Minibinder designs against a Pseudomonas DUF3077 domain-containing protein

The target is a DUF3077 domain-containing protein from unclassified Pseudomonas, possibly one domain of it: MEGDDNVGEAKAVTAGELVIILGQYHSAIARLGSGIISLSGALKHSEDVDVKQAADEAWVKLNEFIDCMEGVADGLNALTQKKEA
The starting binder, a 63-residue minibinder, is: MSEELKVLEALIEQTENDIEDLEEALESADEEQRELIEDFIKAKDAFKEFLENAVEIEEEEEE

A model of the two together, with the target as the first chain:
């Protein structure tokens, strides 16, 4: 059975295509987080107190960011596991 | 074969590389940084699981 009900010129986006796009978005954001983690980690050892403090604040935000990324990954997994049986 | 599968496989490889980078960062991390990095690896593992599930679904829908 074709699950596809709209192939013409309409802008049809399947749930599968949307999930893939969201996965690409999640991956891009996660790679940015990895870079910021590396940069902030290096800056946390700065002898400049203001730089170290900014790096410490970034680490707090990174923890919140990681929690969000995990929540998104969990949500994406839930979408793929439901499979609308 | 399908564009979706190609994208998903690329994302899986990219995620695996990201995890390797984070594991390398653990070697120079202090205890506070270690906890944060380990949590991020866990989040990326969960995301990789999603990608692997999506590949399986896409392959089944293609018959």
């Amino acid at each position: 059975m074709e699950g596809d009900d709209n192939v013409g010129e309409a802008k049809a986006v399947t749930a599968g295509e949307l999930v893939i796009i969201l996965g690409q978005y999640h991956s891009a954001i996660a790679r940015l987080g990895s870079g910021i983690i590396s940069l902030s980690g290096a800056l946390k050892h700065s002898e400049d107190v203001d730089v170290k403090q900014a790096a410490d604040e970034a680490w707090v935000k990174l923890n919140e960011f990681i929690d969000c990324m995990e929540g998104v990954a969990d949500g994406l997994n839930a979408l793929t596991q439901k499979k609308e049986a | 074969m399908s564009e979706e599968l190609k994208v998903l496989e690329a994302l899986i490889e990219q995620t695996e590389n990201d995890i390797e980078d984070l594991e390398e960062a653990l070697e120079s991390a202090d205890e506070e940084q270690r906890e944060l990095i380990e949590d991020f690896i866990k989040a990326k593992d969960a995301f990789k699981e999603f990608l692997e599930n999506a590949v399986e679904i896409e392959e089944e829908e293609e018959e």
Structures and outcomes alike are computed: predictions about the interface, not measured affinities, decide every answer below.

1. What is the net effect on binding when the incumbent, at first the starting design, takes the swaps V7I and L11Y? Both sites are on the binder's first helix. Val7 packs against the target's Ile20 and Gln24, and Leu11 against its Gly23 and Gln24. Prediction: a net loss in binding, so the incumbent stays. The model places neither new side chain reliably, so there are no new contacts to read. Tyrosine is bulkier than leucine and carries a polar hydroxyl, which may suit this spot poorly, but the pair does not show which swap matters.

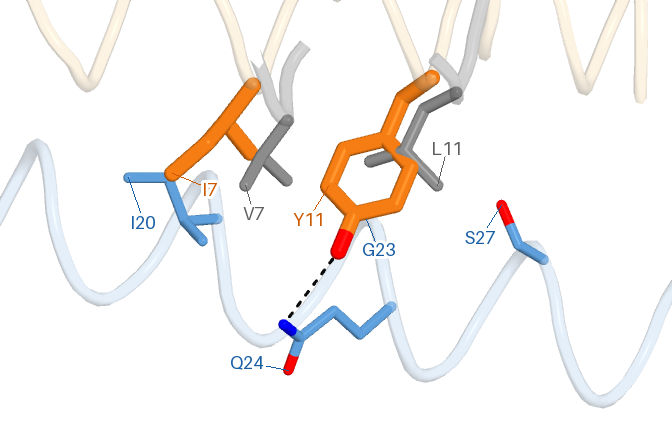
Close-up of V7I and L11Y with the target's Ile20, Gly23, Gln24 and Ser27; the old side chains are gray, the new ones orange and the target's residues blue. Throughout, dashed lines are the polar contacts of just the one model drawn; the text counts only contacts that most of the models share.

2. If Q14E and I57K were made, would you call the result a stronger or weaker binder? In the incumbent, the binder's Gln14 hydrogen-bonds to the target's Ser27, while Ile57, near the end of the second helix, packs on Thr80. Prediction: neither; it is comparable to before, and the incumbent stays. Glu14 now only grazes the target's Ser27 and Arg31, and Lys57 hydrogen-bonds to the backbone of Thr80. Perhaps the polar contact gained at 57 roughly repays the greasy one given up.

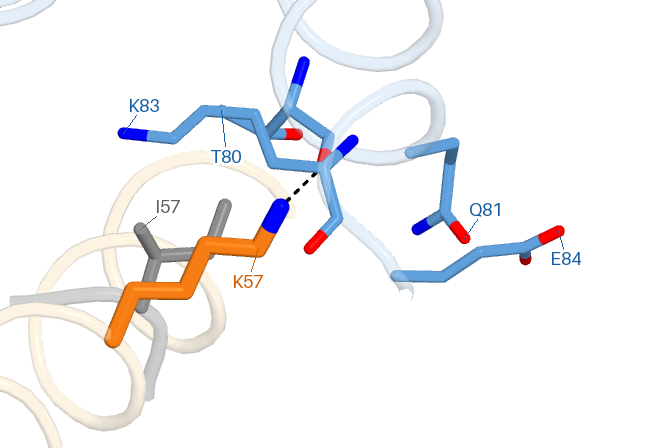
Close-up of I57K with the target's Thr80, Gln81, Lys83 and Glu84.

3. After L36M and D39F, how well does this binder bind? Leu36, in the middle of the second helix, packs on the target's Ile37, Trp59, Leu62, Asn63 and Ile66. Asp39, one turn along, makes only slight contact with Asn63 and Ile66. Prediction: probably less well than before, and the incumbent stays. Neither new side chain has a dependable modelled position. Methionine is more flexible than leucine and may fill the same space less firmly, though the effect of D39F cannot be separated from it.

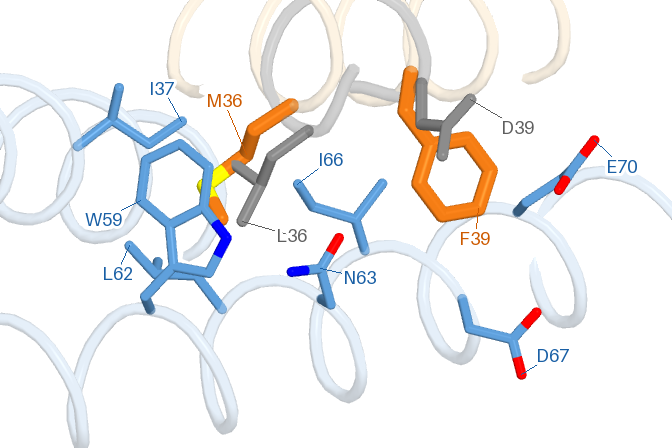
Close-up of L36M and D39F with the target's Ile37, Trp59, Leu62, Asn63, Ile66, Asp67 and Glu70.

4. Do L36F and F47I reduce the binder's affinity for the target? Leu36 holds the greasy contacts just described. Phe47, further along the same helix, packs on the target's Gly23, His26, Ser27 and Leu76. Prediction: yes, they reduce it, and the incumbent stays. The model is unsure where both replacements sit. One swap enlarges a side chain and the other removes an aromatic ring, so a poorer fit at either site is a fair guess, but not one the contacts can confirm.

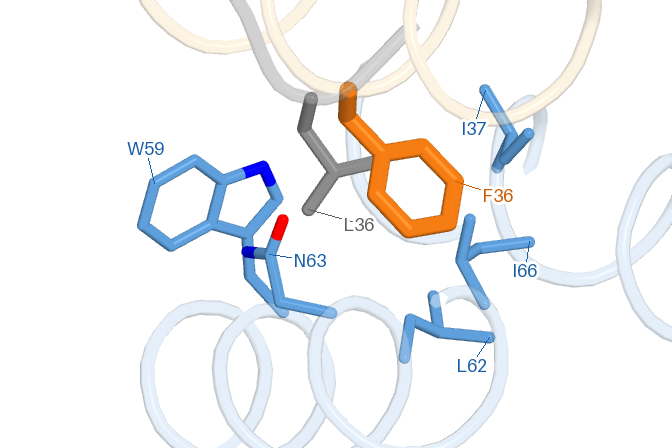
Close-up of L36F with the target's Ile37, Trp59, Leu62, Asn63 and Ile66.

5. Do L22N and D30A hurt the binder's binding? Leu22, late in the first helix, lightly touches the target's Ser34 and Ile37. Asp30, in the loop between the helices, lightly touches His45. Prediction: yes, they hurt binding, and the incumbent stays. No trustworthy placement emerges for Asn22 or Ala30. Asparagine swaps a greasy side chain for a polar one, which may cost something beside Ile37, but contacts this light do not really explain the result.

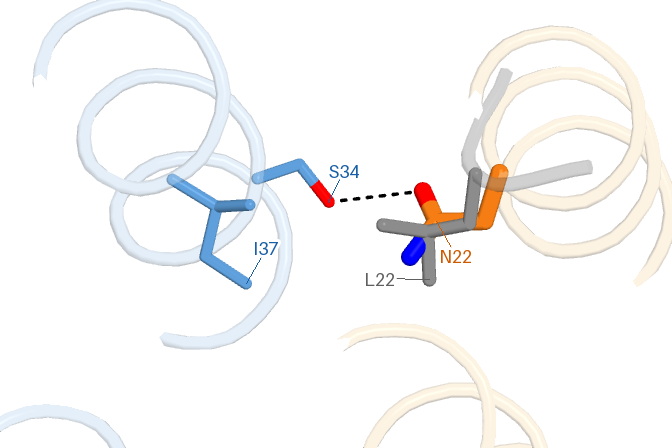
Close-up of L22N with the target's Ser34 and Ile37.

6. Say whether V7A and Q14E hurt or help the binder's binding to the target. Val7 packs on the target's Ile20 and Gln24, and Gln14 hydrogen-bonds to Ser27. Prediction: neither, so the incumbent stays. Ala7 still packs on Ile20 but gives up Gln24. Glu14 keeps the hydrogen bond to Ser27 and adds a salt bridge with Arg31, as its negative charge allows. That gain may offset the smaller side chain at 7, though the two swaps are not tested apart.

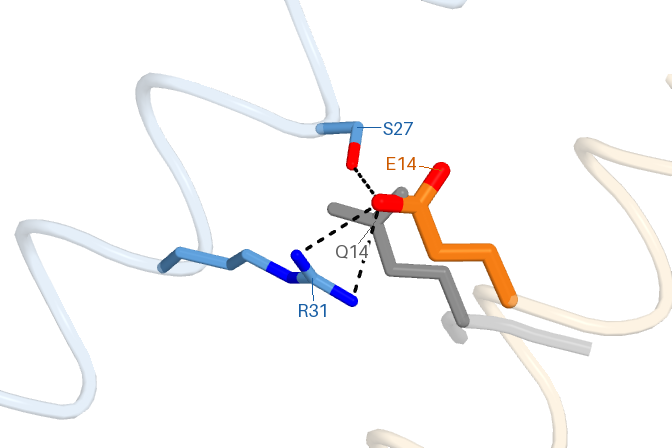
Close-up of Q14E with the target's Ser27 and Arg31.

7. What is the net effect on binding when the incumbent is altered to give the A43V, E49Q variant? Both residues are on the second helix. Ala43 packs on the target's Glu70, and Glu49 makes faint contact with Asn77 and Gln81. Prediction: a net gain in binding, and this design becomes the incumbent. Val43 packs on Met69 as well as Glu70, while Gln49 keeps only a faint touch on Asn77. Valine's larger greasy surface probably suits Met69; what E49Q contributes is unclear.

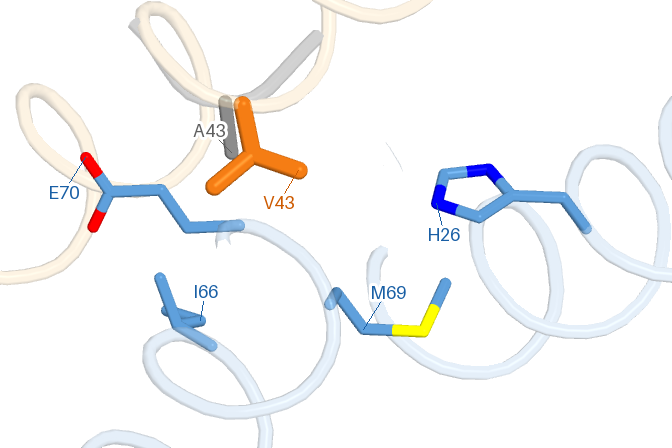
Close-up of A43V with the target's His26, Ile66, Met69 and Glu70.

8. If D18H and K44E were made, would you call the result a stronger or weaker binder? The binder's Asp18 packs on the target's Arg31 and forms a salt bridge with it. The binder's Lys44 packs on Ala30. Prediction: stronger, and this design becomes the incumbent. His18 packs on Ala30, Arg31 and Ser34 and hydrogen-bonds to Ser34, while Glu44 hydrogen-bonds to His26. The binder's Asp21 now pairs with Arg31, and its Asp30 with the target's Lys44. A likely reason is that these new polar contacts outweigh the salt bridge lost at 18.

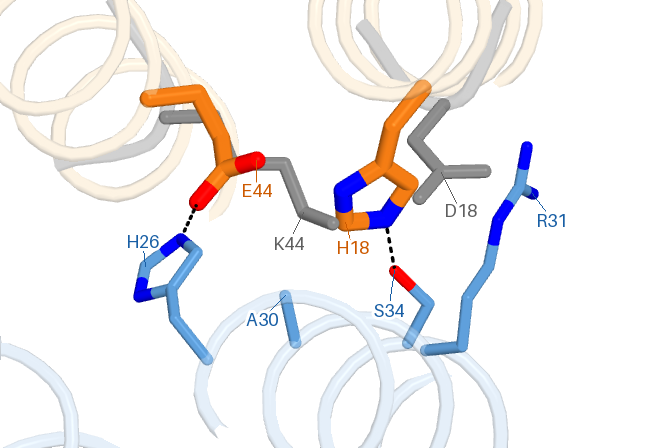
Close-up of D18H and K44E with the target's His26, Ala30, Arg31 and Ser34.

9. After D30Q and F50L, how well does this binder bind? Asp30 forms a salt bridge with the target's Lys44. Phe50 packs on Val19, Leu76 and Thr80, and its backbone hydrogen-bonds to Asn77. Prediction: probably much less well than before, and the incumbent stays. Gln30 packs on His45 but, being uncharged, has no salt bridge. Leu50 packs only on Leu76 and Asn77, and the backbone hydrogen bonds from 46 and 50 to Asn77 disappear. Losing both a charge pair and an aromatic ring plausibly accounts for the large drop, in unknown shares.

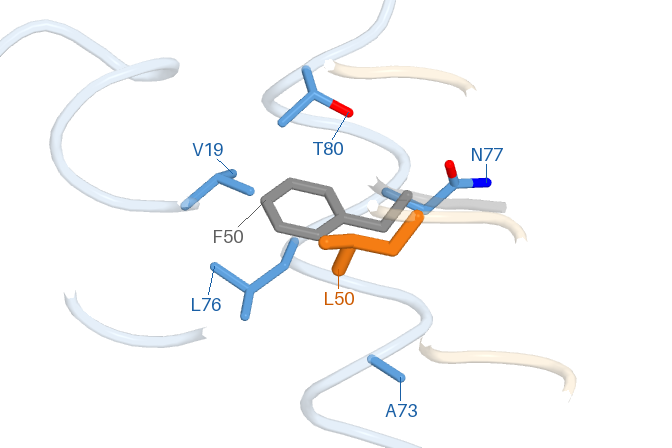
Close-up of F50L with the target's Val19, Ala73, Leu76, Asn77 and Thr80.

10. Do E32W and F47L reduce the binder's affinity for the target? The binder's Glu32, at the start of the second helix, barely meets the target's Lys44 and Trp59. Phe47 packs on Gly23, His26 and Leu76. Prediction: yes, they reduce it, and the incumbent stays. Trp32 does pack on Lys44 and Trp59, but Leu47 reaches only His26. The smaller, non-aromatic side chain at 47 may cost more than the tryptophan brings, though the swaps were made together.

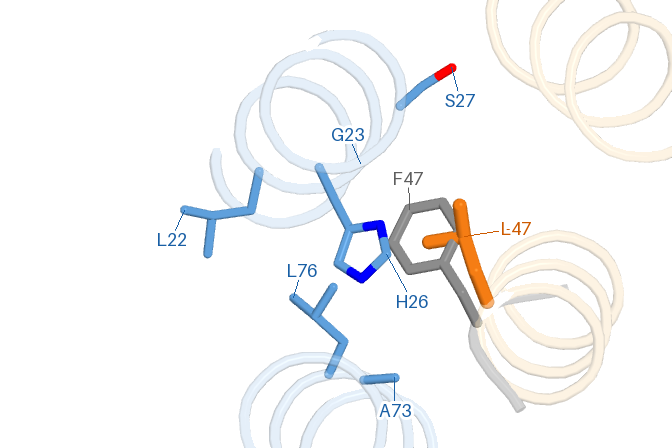
Close-up of F47L with the target's Leu22, Gly23, His26, Ser27, Ala73 and Leu76.

11. Do D39R and L51Y hurt the binder's binding? Asp39 only brushes the target's Ile66, and Leu51 has no steady contact with the target. Prediction: no, they help, and this design becomes the incumbent. Arg39 hydrogen-bonds to Asn63, packs on Ile66 and forms salt bridges with Asp67 and Glu70. Tyr51 packs on Gly23 and His26 and hydrogen-bonds to His26. Putting a positive charge beside two acids is the clearest likely reason, with tyrosine adding contacts of its own. The gain comes despite lost backbone hydrogen bonds from 46 and 50 to Asn77.

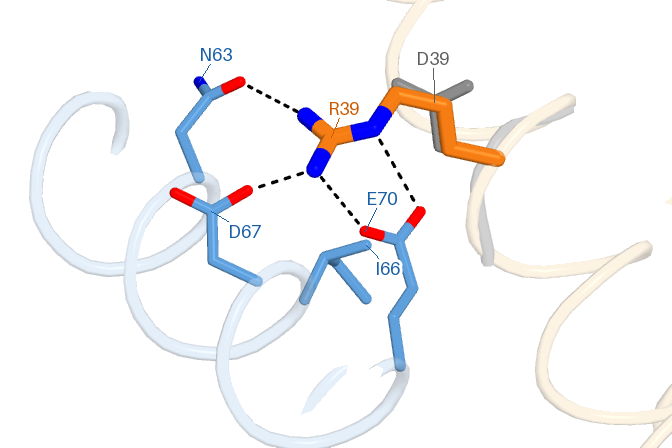
Close-up of D39R with the target's Asn63, Ile66, Asp67 and Glu70.

12. Say whether L36K and F40L hurt or help the binder's binding to the target. Leu36 packs on the target's Ile37, Trp59, Leu62, Asn63 and Ile66. Phe40 packs on Ala30, Gly33, Ser34, Ile37, Phe65 and Ile66. Prediction: they hurt, and the incumbent stays. Lys36 keeps all of leucine's packing and adds a hydrogen bond to Asn63, whereas Leu40 packs only on Ser34. The lost ring at 40 is one likely cause, but a charge among greasy residues at 36 could also be costly.

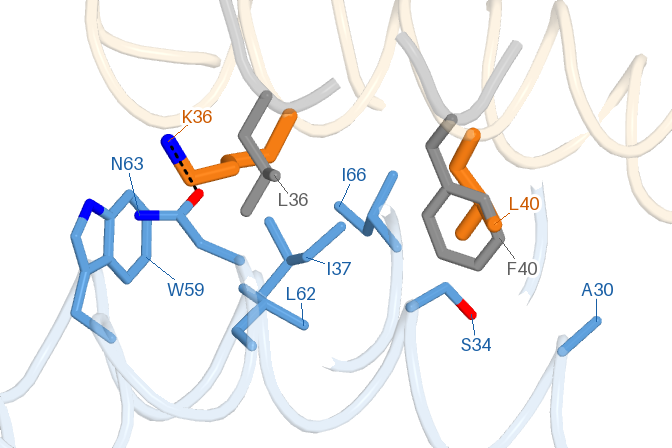
Close-up of L36K and F40L with the target's Ala30, Ser34, Ile37, Trp59, Leu62, Asn63 and Ile66.

13. What is the net effect on binding when the incumbent takes A25M and Q33E? Ala25, near the end of the first helix, has no steady contact with the target. Gln33 packs on Trp59. Prediction: a net gain in binding, and this design becomes the incumbent. Met25 now packs on the target's Ile37. Glu33 keeps Trp59 and gains a salt bridge with the target's Lys44. Added greasy contact and a matched charge both offer plausible reasons, and the pair does not rank them.

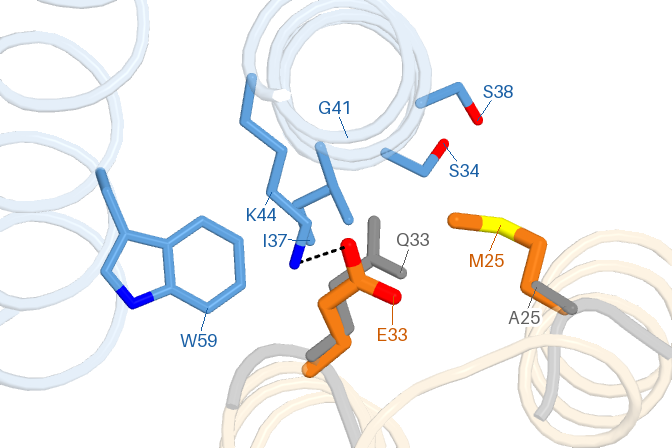
Close-up of A25M and Q33E with the target's Ser34, Ile37, Ser38, Gly41, Lys44 and Trp59.

14. If E44L and F47A were made, would you call the result a stronger or weaker binder? The binder's Glu44 packs on and hydrogen-bonds to the target's His26. Phe47 packs on His26, Met69, Val72 and Leu76. Prediction: much weaker, and the incumbent stays. Leu44 barely reaches Ala30, and Ala47 has only faint contact with His26 and Ala73. Hydrogen bonds from Gln14, His18 and Tyr51 vanish too. Trading a large ring for a methyl group, while losing the acid beside His26, probably explains the large fall.

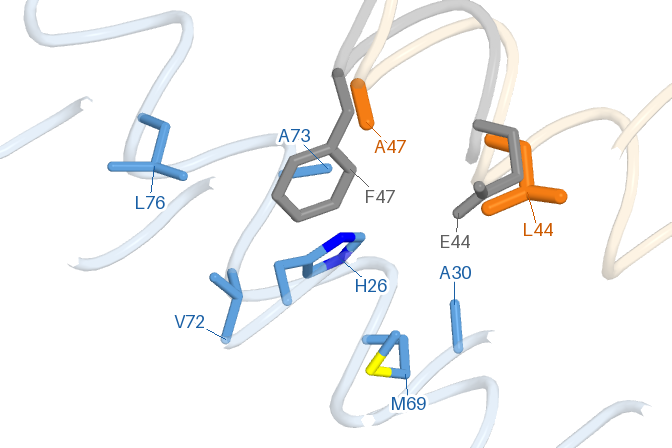
Close-up of E44L and F47A with the target's His26, Ala30, Met69, Val72, Ala73 and Leu76.

15. After V7A, Q14D, E38N and A46G, how well does this binder bind? Val7 packs on the target's Ile20, Gln14 hydrogen-bonds to Ser27, Glu38 has no steady contact, and Ala46 packs on Ala73. Prediction: probably better than before, and this design becomes the incumbent. Ala7 keeps Ile20. Asp14 keeps Ser27, pairs its charge with Arg31 and adds a backbone hydrogen bond to Arg31. Gly46 makes a backbone hydrogen bond to Asn77, and Asn38 still touches nothing. The extra backbone bonds may help; the salt bridge alone is a weak explanation, since Glu14 formed one in design 6 without a net gain.

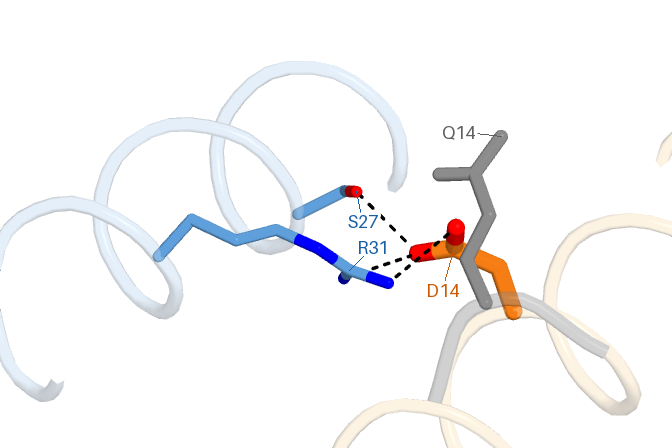
Close-up of Q14D with the target's Ser27 and Arg31.

16. Do L36N, R39D, F47Y and Y51L reduce the binder's affinity for the target? Leu36 packs on Ile37, Trp59, Asn63 and Ile66. Arg39 binds Asn63, Ile66, Asp67 and Glu70. Phe47 packs on His26, Met69, Val72, Ala73 and Leu76, and Tyr51 packs on Gly23 and His26 and hydrogen-bonds to His26. Prediction: yes, they reduce it greatly, and the incumbent stays. Asn36 keeps only Trp59 and Ile66, Asp39 just brushes Ile66, Tyr47 keeps only His26 and Leu76, and Leu51 touches nothing steadily. Broad loss of contacts is the likely reason, with Asp39 also setting like charge near two acids; no single swap can be blamed.

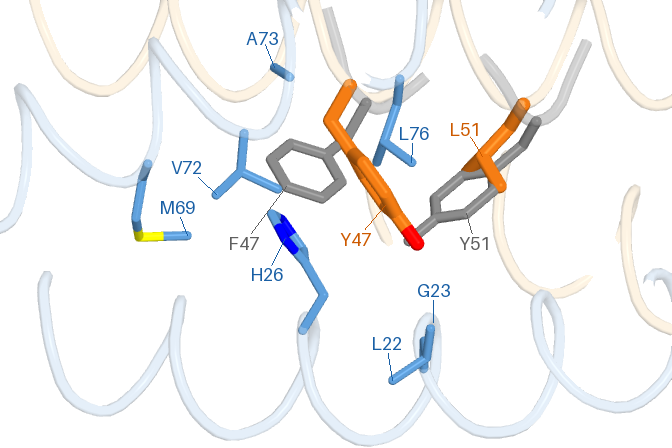
Close-up of F47Y and Y51L with the target's Leu22, Gly23, His26, Met69, Val72, Ala73 and Leu76.

17. Do A54V and E60A hurt the binder's binding? Both residues are toward the end of the second helix, and neither has a steady contact with the target. Prediction: no, binding is essentially unchanged, and the incumbent stays. Val54 now packs on the target's Val19, while Ala60 still makes no steady contact. One small greasy contact at the edge may simply be too little to matter.

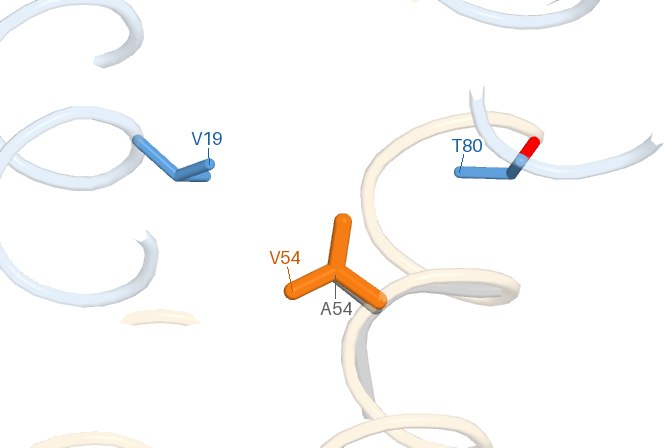
Close-up of A54V with the target's Val19 and Thr80.

18. Say whether D21Y and E58M hurt or help the binder's binding to the target. Asp21, on the first helix, and Glu58, near the end of the second, both lack steady contact with the target in the incumbent. Prediction: neither, so the incumbent stays. Tyr21 packs on Ser34, and Met58 just grazes Gly16. Meanwhile His18 loses its hydrogen bond to the backbone of Ala30, and Met25 its packing on Ser34. Small gains and losses probably cancel.

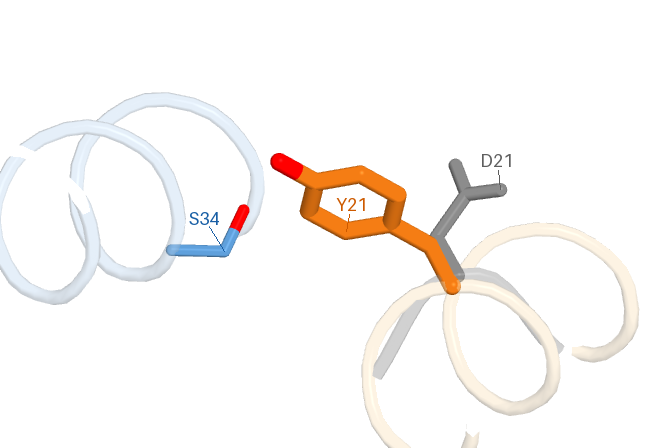
Close-up of D21Y with the target's Ser34.

Which design is best overall? It is the one set by design 15, predicted to bind far better than the starting binder. It carries V7A, Q14D, D18H, A25M, Q33E, E38N, D39R, A43V, K44E, A46G, E49Q and L51Y: MSEELKALEALIEDTENHIEDLEEMLESADEEERELINRFIKVEDGFKQFYENAVEIEEEEEE

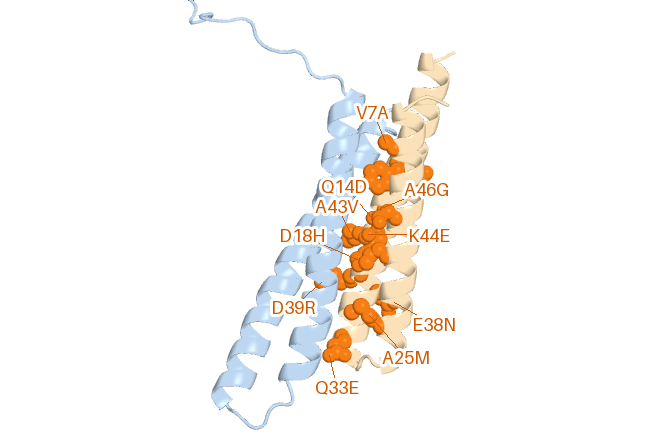
The whole final complex, with the target pale blue, the binder pale orange and the side chains that differ from the start shown as orange spheres.

What does this target want from a binder? The predictions favor a greasy core on the second helix, edged with charges that match the target's. Leu36, Phe40, Phe47 and Phe50 carry that core. Every replacement tried at these four positions came in a losing design, though always alongside another swap, so keeping leucine at 36 and phenylalanine at the others is the cautious choice. Val43 adds greasy contact with Met69, and Met25 does the same with Ile37.

Around the core, acids suit the target's basic residues: Asp14 faces Arg31, while Asp30, Glu32 and Glu33 face Lys44. Arg39 suits Asp67 and Glu70. Near His26, Glu44 and Tyr51 are favored, and His18 suits the stretch from Ala30 to Ser34. Position 7 needs little more than alanine to keep Ile20, and backbone hydrogen bonds from 46 and 50 to Asn77 look useful but not essential.

What is best avoided? Shrinking the aromatic residues of the core, placing polar or charged side chains at 36, and putting an acid at 39 all appear in losing designs. Swaps at the edge, at 21, 54, 57, 58 and 60, bring no predicted gain, even where they add a contact. Because most swaps were made together, these are leanings rather than proven rules for each position.